Biochemist: The target is an HTH cro/C1-type domain-containing protein, and the binder is a nanobody.

Target sequence: MSKELKIIKAKIKTRLIELDMTQSELAKQVFVAPSVISELLKYGKGSDYVKEKVVDILGIENPWINH

Starting design: DVQLVESGGGLVQAGGSLRVSCAASGRTSSIDILGWFRQAPGKEREFVAAIYGRDDSTYYADSVKGRFTISRDSAKNTVYLQMNSLKPEDTAVYYCAALPKPSSSYSRGSILKIYWGQGTQVTVSS

In silico complex, binder last:
């Protein structure tokens, strides 16, 4: 819904396409149910640990960090 | 170079309880997350529960919350899954899984190798 969340979602979705990785596979790599990844993308909700693991796996700059 | 060995599977009646165990050996200091997945016939392997090495926090799939408990004896690198109120739908091969800590700077943007055990069968009869 928010502009920031749409940008974050787009970065993650683009990177998944580049890696030929599904959201389900990302969830496996983080050791969470697929719904945890879905909620992260839809609402921006998730623990700092889940967010850190997602950016490590995808190899992107952490989009949740403000300057 | 992490080895995972599951034990404790078996046949149990619906409503019963069972505890499965996973012993980790080898380079266990490199493990970041330990957890359980399961695979029923004709279905994909699905997440069940995890315990995070950083702070021992736990996470469960919705289908097992309130019935299953993951715990760890960190001194022996053994993880347990206590399964209560078992249902026939819980019938599956249960796999222990370990995610290593990322190695140095080269592992970013790569799918990390998940280490898997050989699995232990849990069968819940009605």
């Amino acid at each position: 819904m928010s502009k920031e969340l749409k940008i974050i979602k787009a970065k993650i979705k683009t990177r998944l396409i580049e890696l030929d990785m599904t959201q389900s596979e990302l969830a496996k790599q983080v050791f969470v149910a697929p719904s945890v990844i879905s909620e992260l993308l839809k609402y921006g909700k998730g623990s700092d640990y889940v967010k850190e693991k997602v950016v490590d796996i995808l190899g992107i700059e952490n989009p949740w960090i403000n300057h | 170079d992490v080895q995972l060995v599951e034990s404790g599977g078996g046949l149990v009646q619906a409503g019963g309880s069972l505890r499965v165990s996973c012993a980790a050996s080898g380079r266990t200091s490199s493990i970041d997350i330990l957890g359980w997945f399961r695979q029923a016939p004709g279905k994909e392997r699905e997440f069940v529960a995890a315990i995070y090495g950083r702070d021992d926090s736990t996470y469960y799939a919705d289908s097992v919350k309130g019935r299953f408990t993951i715990s760890r004896d960190s001194a022996k690198n053994t993880v347990y899954l206590q399964m209560n109120s078992l249902k026939p739908e819980d019938t599956a091969v249960y796999y222990c899984a370990a995610l290593p800590k990322p190695s140095s700077s080269y592992s970013r943007g790569s799918i990390l190798k998940i280490y898997w055990g050989q699995g232990t069968q849990v069968t819940v009869s009605s």

How does the nanobody sit?

Structural biologist: All structures and outcomes here come from computed predictions and comparisons between them, not from measurement. Numbering is sequential along each chain, without an antibody scheme.

The binder surrounds target Phe31, a loop residue, with Ile33 from CDR1, framework Phe37 and Phe47, Ala50 from CDR2, and Ala97, Leu99 and Ile114 from CDR3. On a target helix, Tyr49 meets binder Tyr52, while Glu52 and Lys53 form salt bridges with binder Arg54 and Asp32, respectively. CDR3 also reaches target Met21, Gln29, Asp56 and Ile60. Each trial mutates the incumbent, the best design so far, and is compared with it.

Biochemist: Does Asp56Gly, in the binder's CDR2, make it stickier to the target?

Structural biologist: No, it is predicted to be about equally sticky. Neither aspartate nor glycine makes steady contact with the target, so the charge seems to matter little here. The starting design remains the incumbent.

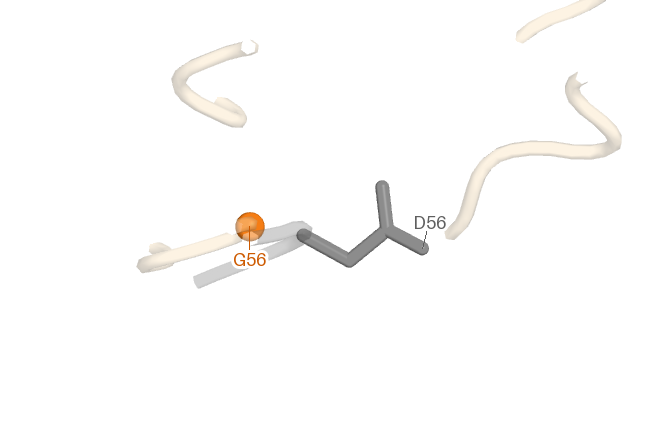
Binder Asp56Gly, with the old side chain gray and the new residue orange; target residues, blue in close-ups, are too distant to appear. These views use one predicted model apiece and draw its polar contacts as dashes; a bond that most other predictions lack is treated as absent in the text.

Biochemist: Does Leu112Arg, in CDR3, weaken or strengthen the grip?

Structural biologist: It strengthens the predicted grip and is carried forward. Both residues hydrogen-bond through their backbone to target Gln29, but arginine adds a salt bridge to target Asp56 and rests against Ile57. Its long stem and charged tip suit these neighbouring nonpolar and acidic residues. That apparently outweighs the nearby positive charge of target Lys53 and the lost packing of binder Phe37 and Arg54 against target Lys28 and Tyr49.

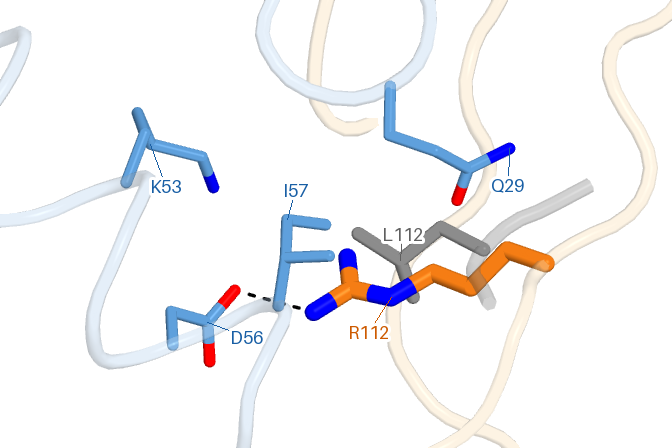
Leu112Arg with target Gln29, Lys53, Asp56 and Ile57.

Biochemist: If we introduce Leu99Phe in CDR3, should we expect improvement?

Structural biologist: No, expect a large decline. Leucine lies against target Gln29 and Phe31, whereas the phenylalanine variant cannot be placed on the target with confidence. The rigid ring may be too bulky, though there are no reliable new contacts to confirm that.

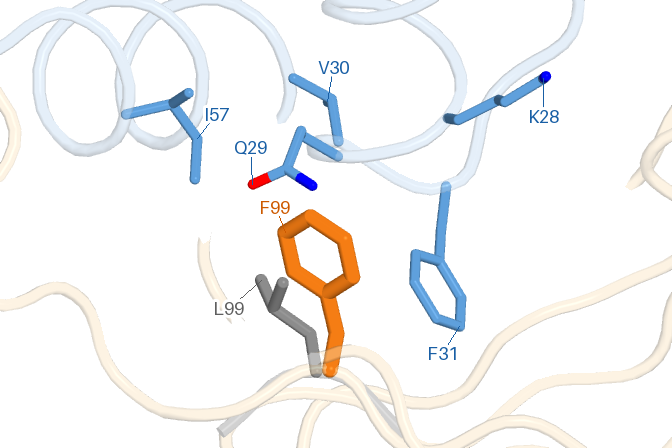
Leu99Phe laid onto the earlier pose, with target Lys28, Gln29, Val30, Phe31 and Ile57.

Biochemist: What does Gly35Leu, in CDR1, do to binding?

Structural biologist: It greatly weakens predicted binding. Glycine just grazes target Phe31, and with leucine no reliable arrangement emerges. I infer that having no side chain here leaves room for the target's ring.

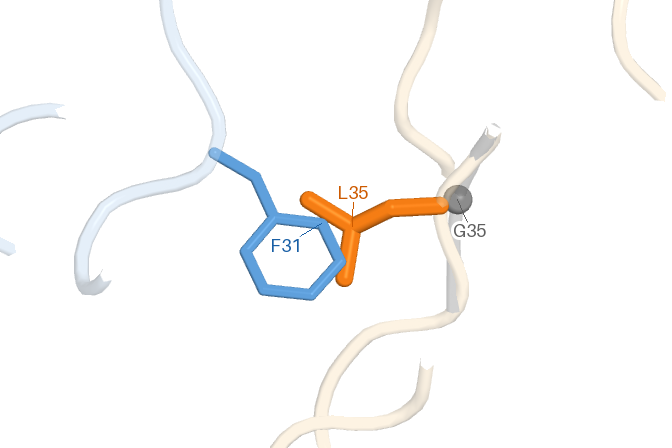
Gly35Leu laid onto the earlier pose, with target Phe31.

Biochemist: Can you tell me whether Ser110Gly, in CDR3, improves or worsens binding?

Structural biologist: It improves predicted binding and joins Arg112 in the incumbent. Serine only brushes target Ile57, while glycine forms a hydrogen bond with it, backbone to backbone. Glycine can adopt backbone angles that other residues disfavor, which may let the loop settle against this helix.

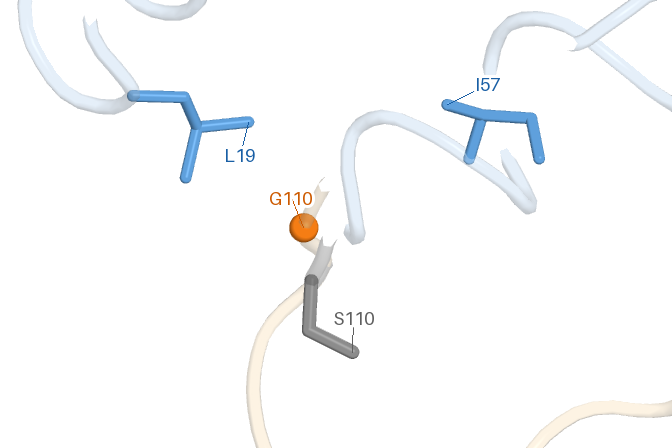
Ser110Gly with target Leu19 and Ile57.

Biochemist: Do Asp32Glu, Ile33Leu and Gly35Arg together, all in CDR1, make the binder stickier?

Structural biologist: No, far less sticky in the prediction. In the incumbent, Asp32 pairs with target Lys53, Ile33 lies against target Phe31 and Lys53, and Gly35 skims Phe31. The variant has no dependable placement. Crowding at position 35 would fit the leucine result, but no single mutation can be blamed.

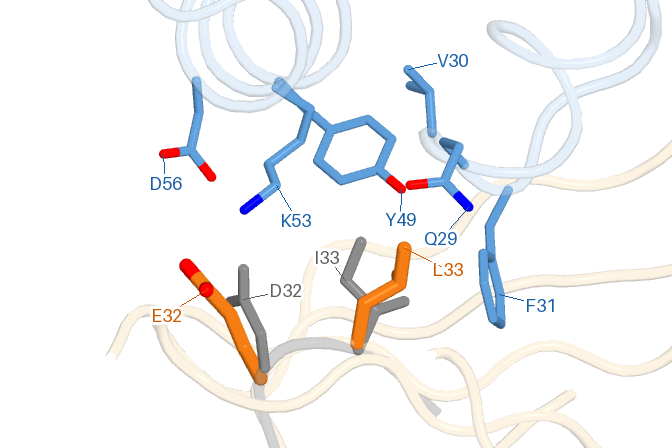
Ile33Leu and Asp32Glu laid onto the earlier pose, with target Phe31, Tyr49, Lys53 and Asp56.

Biochemist: Does Gly110Phe weaken or strengthen the grip?

Structural biologist: It weakens the modelled grip. The backbone hydrogen bond to target Ile57 disappears, and the ring makes only glancing contact with target Leu19 and Ile57. Binder Arg112 also loses its packing against Ile57, suggesting that the disturbance spreads along the loop.

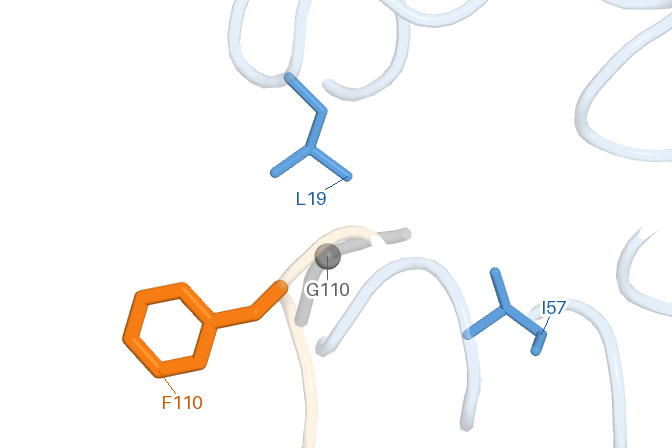
Gly110Phe with target Leu19 and Ile57.

Biochemist: If we introduce Gly109Arg next door, should the binder improve?

Structural biologist: No, expect a decline. Glycine lightly touches target Arg15, Leu19 and the stretch from Ile57 to Gly59. Arginine instead brings a positive charge close to Arg15, and binder Arg112 again comes off target Ile57. Repulsion and added bulk are both plausible causes.

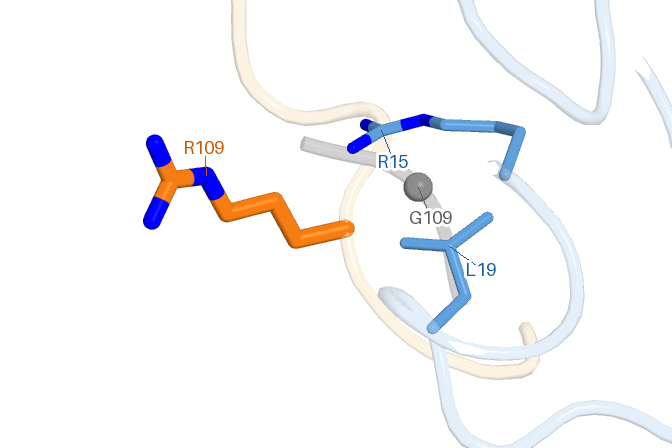
Gly109Arg with target Arg15 and Leu19, the old binder laid onto the new pose.

Biochemist: What does the reversal Arg112Leu do to binding, now that Gly110 is present?

Structural biologist: It greatly weakens predicted binding, so arginine stays. Leucine keeps the backbone bond to target Gln29 and the packing against Ile57, but cannot form the salt bridge to Asp56. Contacts shift elsewhere too: binder Ile111 and Ile114 leave target Met21 and Lys28, while binder Tyr52 and Tyr59 gain hydrogen bonds. The salt bridge probably helps hold CDR3 in place in a way that nonpolar contact cannot.

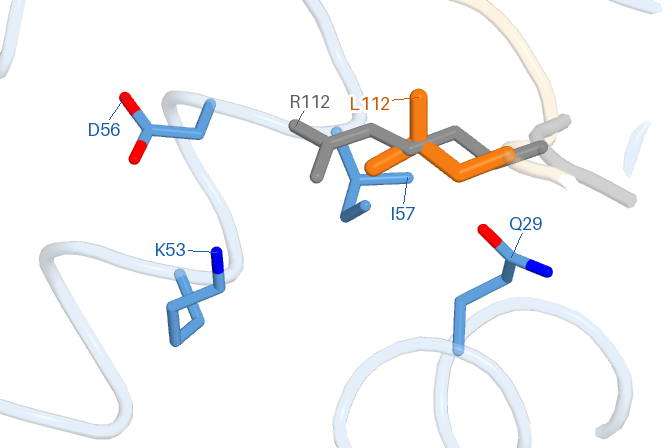
Arg112Leu with target Gln29, Lys53, Asp56 and Ile57.

Biochemist: Does Tyr106Lys, in CDR3, improve or worsen binding?

Structural biologist: Neither; it looks neutral in the prediction and is not kept. Neither residue steadily engages the target. Binder Tyr59 loses contact with target Val36, at no evident cost.

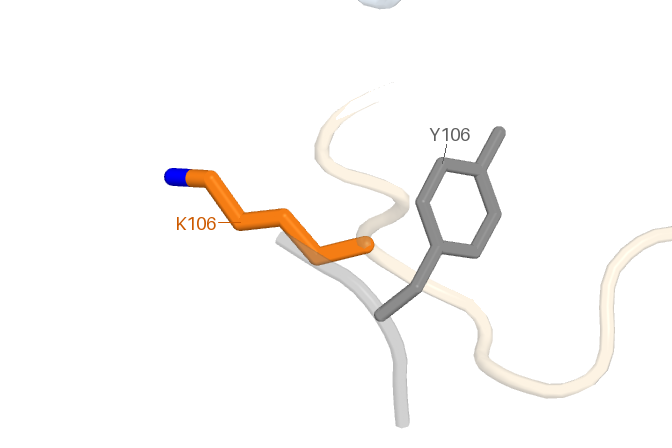
Tyr106Lys, the old binder laid onto the new pose, with no target residue near enough to draw.

Biochemist: Does Tyr106Ala make the binder stickier?

Structural biologist: No, predicted stickiness is about the same, and the incumbent stands. Alanine also lacks steady target contact, and binder Tyr59 again leaves target Val36. With aromatic, charged and small residues faring alike, position 106 appears permissive.

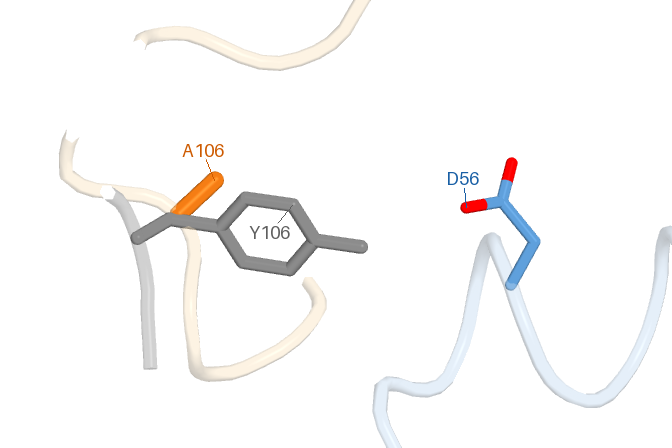
Tyr106Ala with target Asp56.

Biochemist: Does Tyr52Arg, in CDR2, weaken or strengthen the grip?

Structural biologist: It weakens the computed grip. Tyrosine rests against target Tyr49 and Lys53. Arginine keeps the Tyr49 contact and gains a salt bridge to target Glu52, but gives up Lys53. A broad ring may suit this helix better, especially as binder Arg54 already offers Glu52 a positive partner.

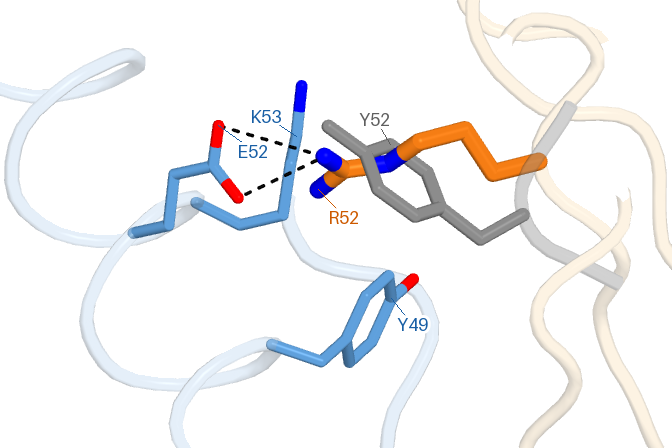
Tyr52Arg with target Tyr49, Glu52 and Lys53.

Biochemist: If we introduce Ala97Phe at the start of CDR3, should we expect improvement?

Structural biologist: No, expect a steep decline. Alanine's methyl group meets target Phe31, and the variant cannot be positioned reliably. The added ring probably competes for the space that the target's ring occupies.

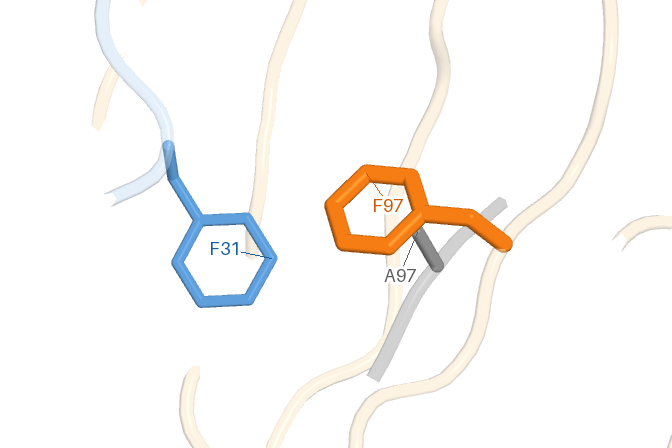
Ala97Phe with target Phe31.

Biochemist: What does Ile111Phe, in CDR3, do to binding?

Structural biologist: Nothing notable; predicted binding holds steady, and isoleucine stays. Both residues lie against target Met21, a good partner for a nonpolar side chain. Phenylalanine also reaches target Glu25 and Gln29, but the contacts do not explain why this brings no gain.

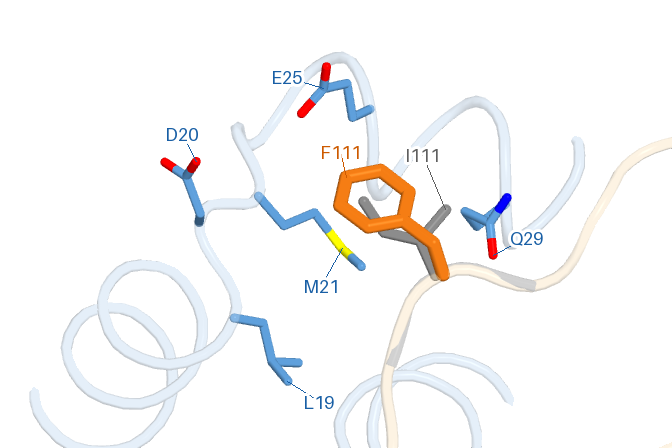
Ile111Phe with target Leu19, Asp20, Met21, Glu25 and Gln29.

Biochemist: Can you tell me whether Gly110Leu improves or worsens binding?

Structural biologist: It worsens predicted binding. Like phenylalanine, leucine trades the backbone bond to target Ile57 for a faint touch and costs binder Arg112 its packing there. Binder Phe37 regains target Lys28, evidently without making up the difference. Serine, phenylalanine and leucine all trail glycine, which points to backbone fit as the requirement.

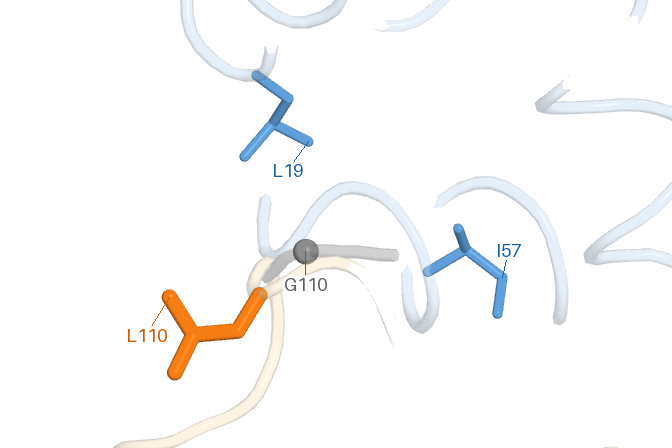
Gly110Leu with target Leu19 and Ile57.

Biochemist: Does Asp32Met in CDR1, together with Arg108Trp and Ile114Gln in CDR3, make the binder stickier?

Structural biologist: No, it is predicted to be much less sticky. Beforehand, Asp32 forms a salt bridge with target Lys53, Arg108 grazes target Arg15 and Gly59, and Ile114 leans on target Lys28 and Phe31. Afterwards, no trustworthy pose emerges. Losing the charge pair, adding a bulky ring or putting a polar group beside Phe31 could each contribute; this trial cannot separate them.

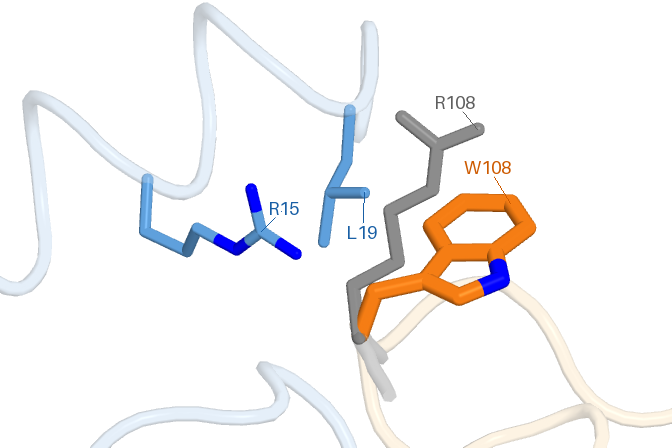
Arg108Trp with target Arg15 and Leu19.

Biochemist: Does Tyr59Val, in CDR2, weaken or strengthen the grip?

Structural biologist: It strengthens the predicted grip, so Val59 joins Gly110 and Arg112. Tyrosine lies against target Val32 and Val36, while valine only skims target Phe31 and Val32. The contacts do not explain the gain, though a smaller side chain might let neighbouring surfaces seat more comfortably.

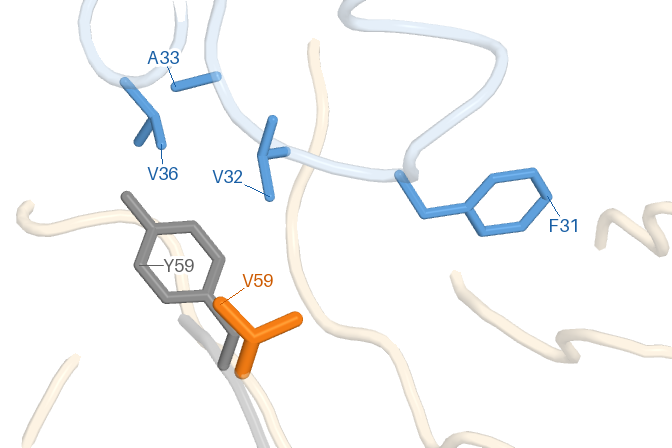
Tyr59Val with target Phe31, Val32, Ala33 and Val36.

Biochemist: If we introduce Ile33Asn, Gly53Leu and Tyr106Thr, one in each CDR, should the binder improve?

Structural biologist: Yes, improvement is expected, and all three enter the incumbent. Ile33 packs against target Phe31 and Lys53; asparagine retains the Phe31 contact and hydrogen-bonds to target Tyr49 and Lys53. Its amide suits this border between nonpolar and polar surface. Binder positions 53 and 106 have no steady target contact before or after. Asn33 thus offers a plausible explanation, but no trial isolates it, and the gain belongs to the set.

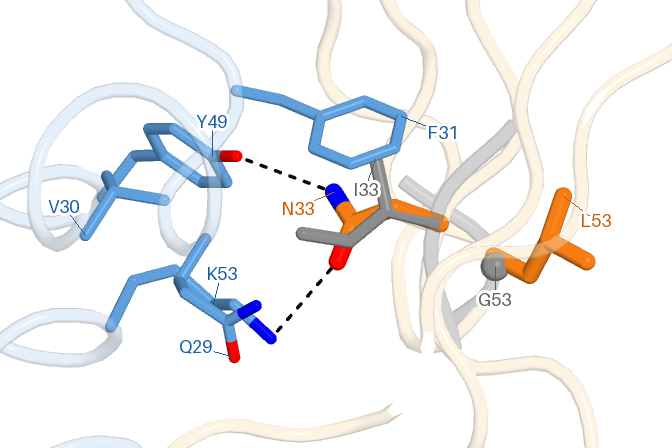
Ile33Asn and Gly53Leu with target Gln29, Val30, Phe31, Tyr49 and Lys53.

Biochemist: What does Gly35Phe, in CDR1, do to binding?

Structural biologist: It sharply weakens predicted binding, and glycine stays. The light touch on target Phe31 gives way to a complex with no reliable geometry. As with leucine, and the combination containing arginine, a large side chain probably fills space that Phe31 needs.

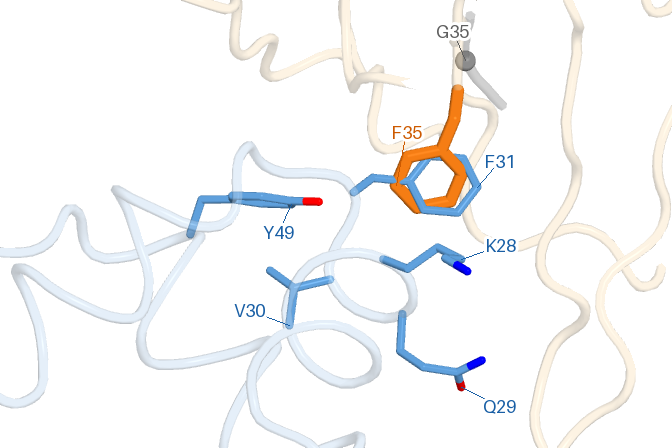
Gly35Phe laid onto the earlier pose, with target Lys28, Gln29, Val30, Phe31 and Tyr49.

Biochemist: Which design is best overall?

Structural biologist: The one carrying Ile33Asn, Gly53Leu, Tyr59Val, Tyr106Thr, Ser110Gly and Leu112Arg. It is predicted to bind far better than the start, with a confidently modelled interface.

Final design: DVQLVESGGGLVQAGGSLRVSCAASGRTSSIDNLGWFRQAPGKEREFVAAIYLRDDSTVYADSVKGRFTISRDSAKNTVYLQMNSLKPEDTAVYYCAALPKPSSSTSRGGIRKIYWGQGTQVTVSS

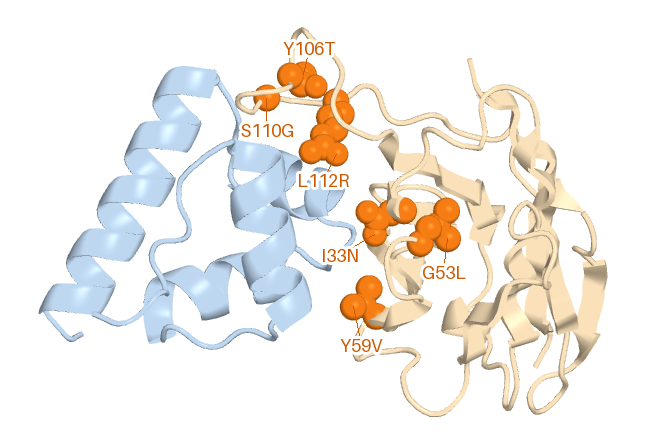
The whole final complex, with the target pale blue, the binder pale orange and side chains that differ from the start as orange spheres.

Biochemist: What does this target want from a binder?

Structural biologist: The predictions favor a largely nonpolar pocket for target Phe31, lined by binder Phe37, Phe47, Ala50, Ala97, Leu99 and Ile114, with Gly35 apparently leaving room. Along the nearby helix, they favor aromatic Tyr52 over arginine. The best design also has binder Asn33 hydrogen-bonding to target Tyr49 and Lys53, and binder Asp32 and Arg54 pairing with target Lys53 and Glu52. At binder position 59 the smaller valine is preferred, and it ends up against target Tyr49.

In CDR3, they favor glycine at 110 for the backbone bond to target Ile57, and arginine at 112 for the salt bridge to target Asp56. Either isoleucine or phenylalanine at 111 covers target Met21, while the single mutations at binder positions 56 and 106 make little difference.

They argue against extra bulk at binder positions 35, 97 and 99, a side chain at 110, and arginine at 109, beside target Arg15.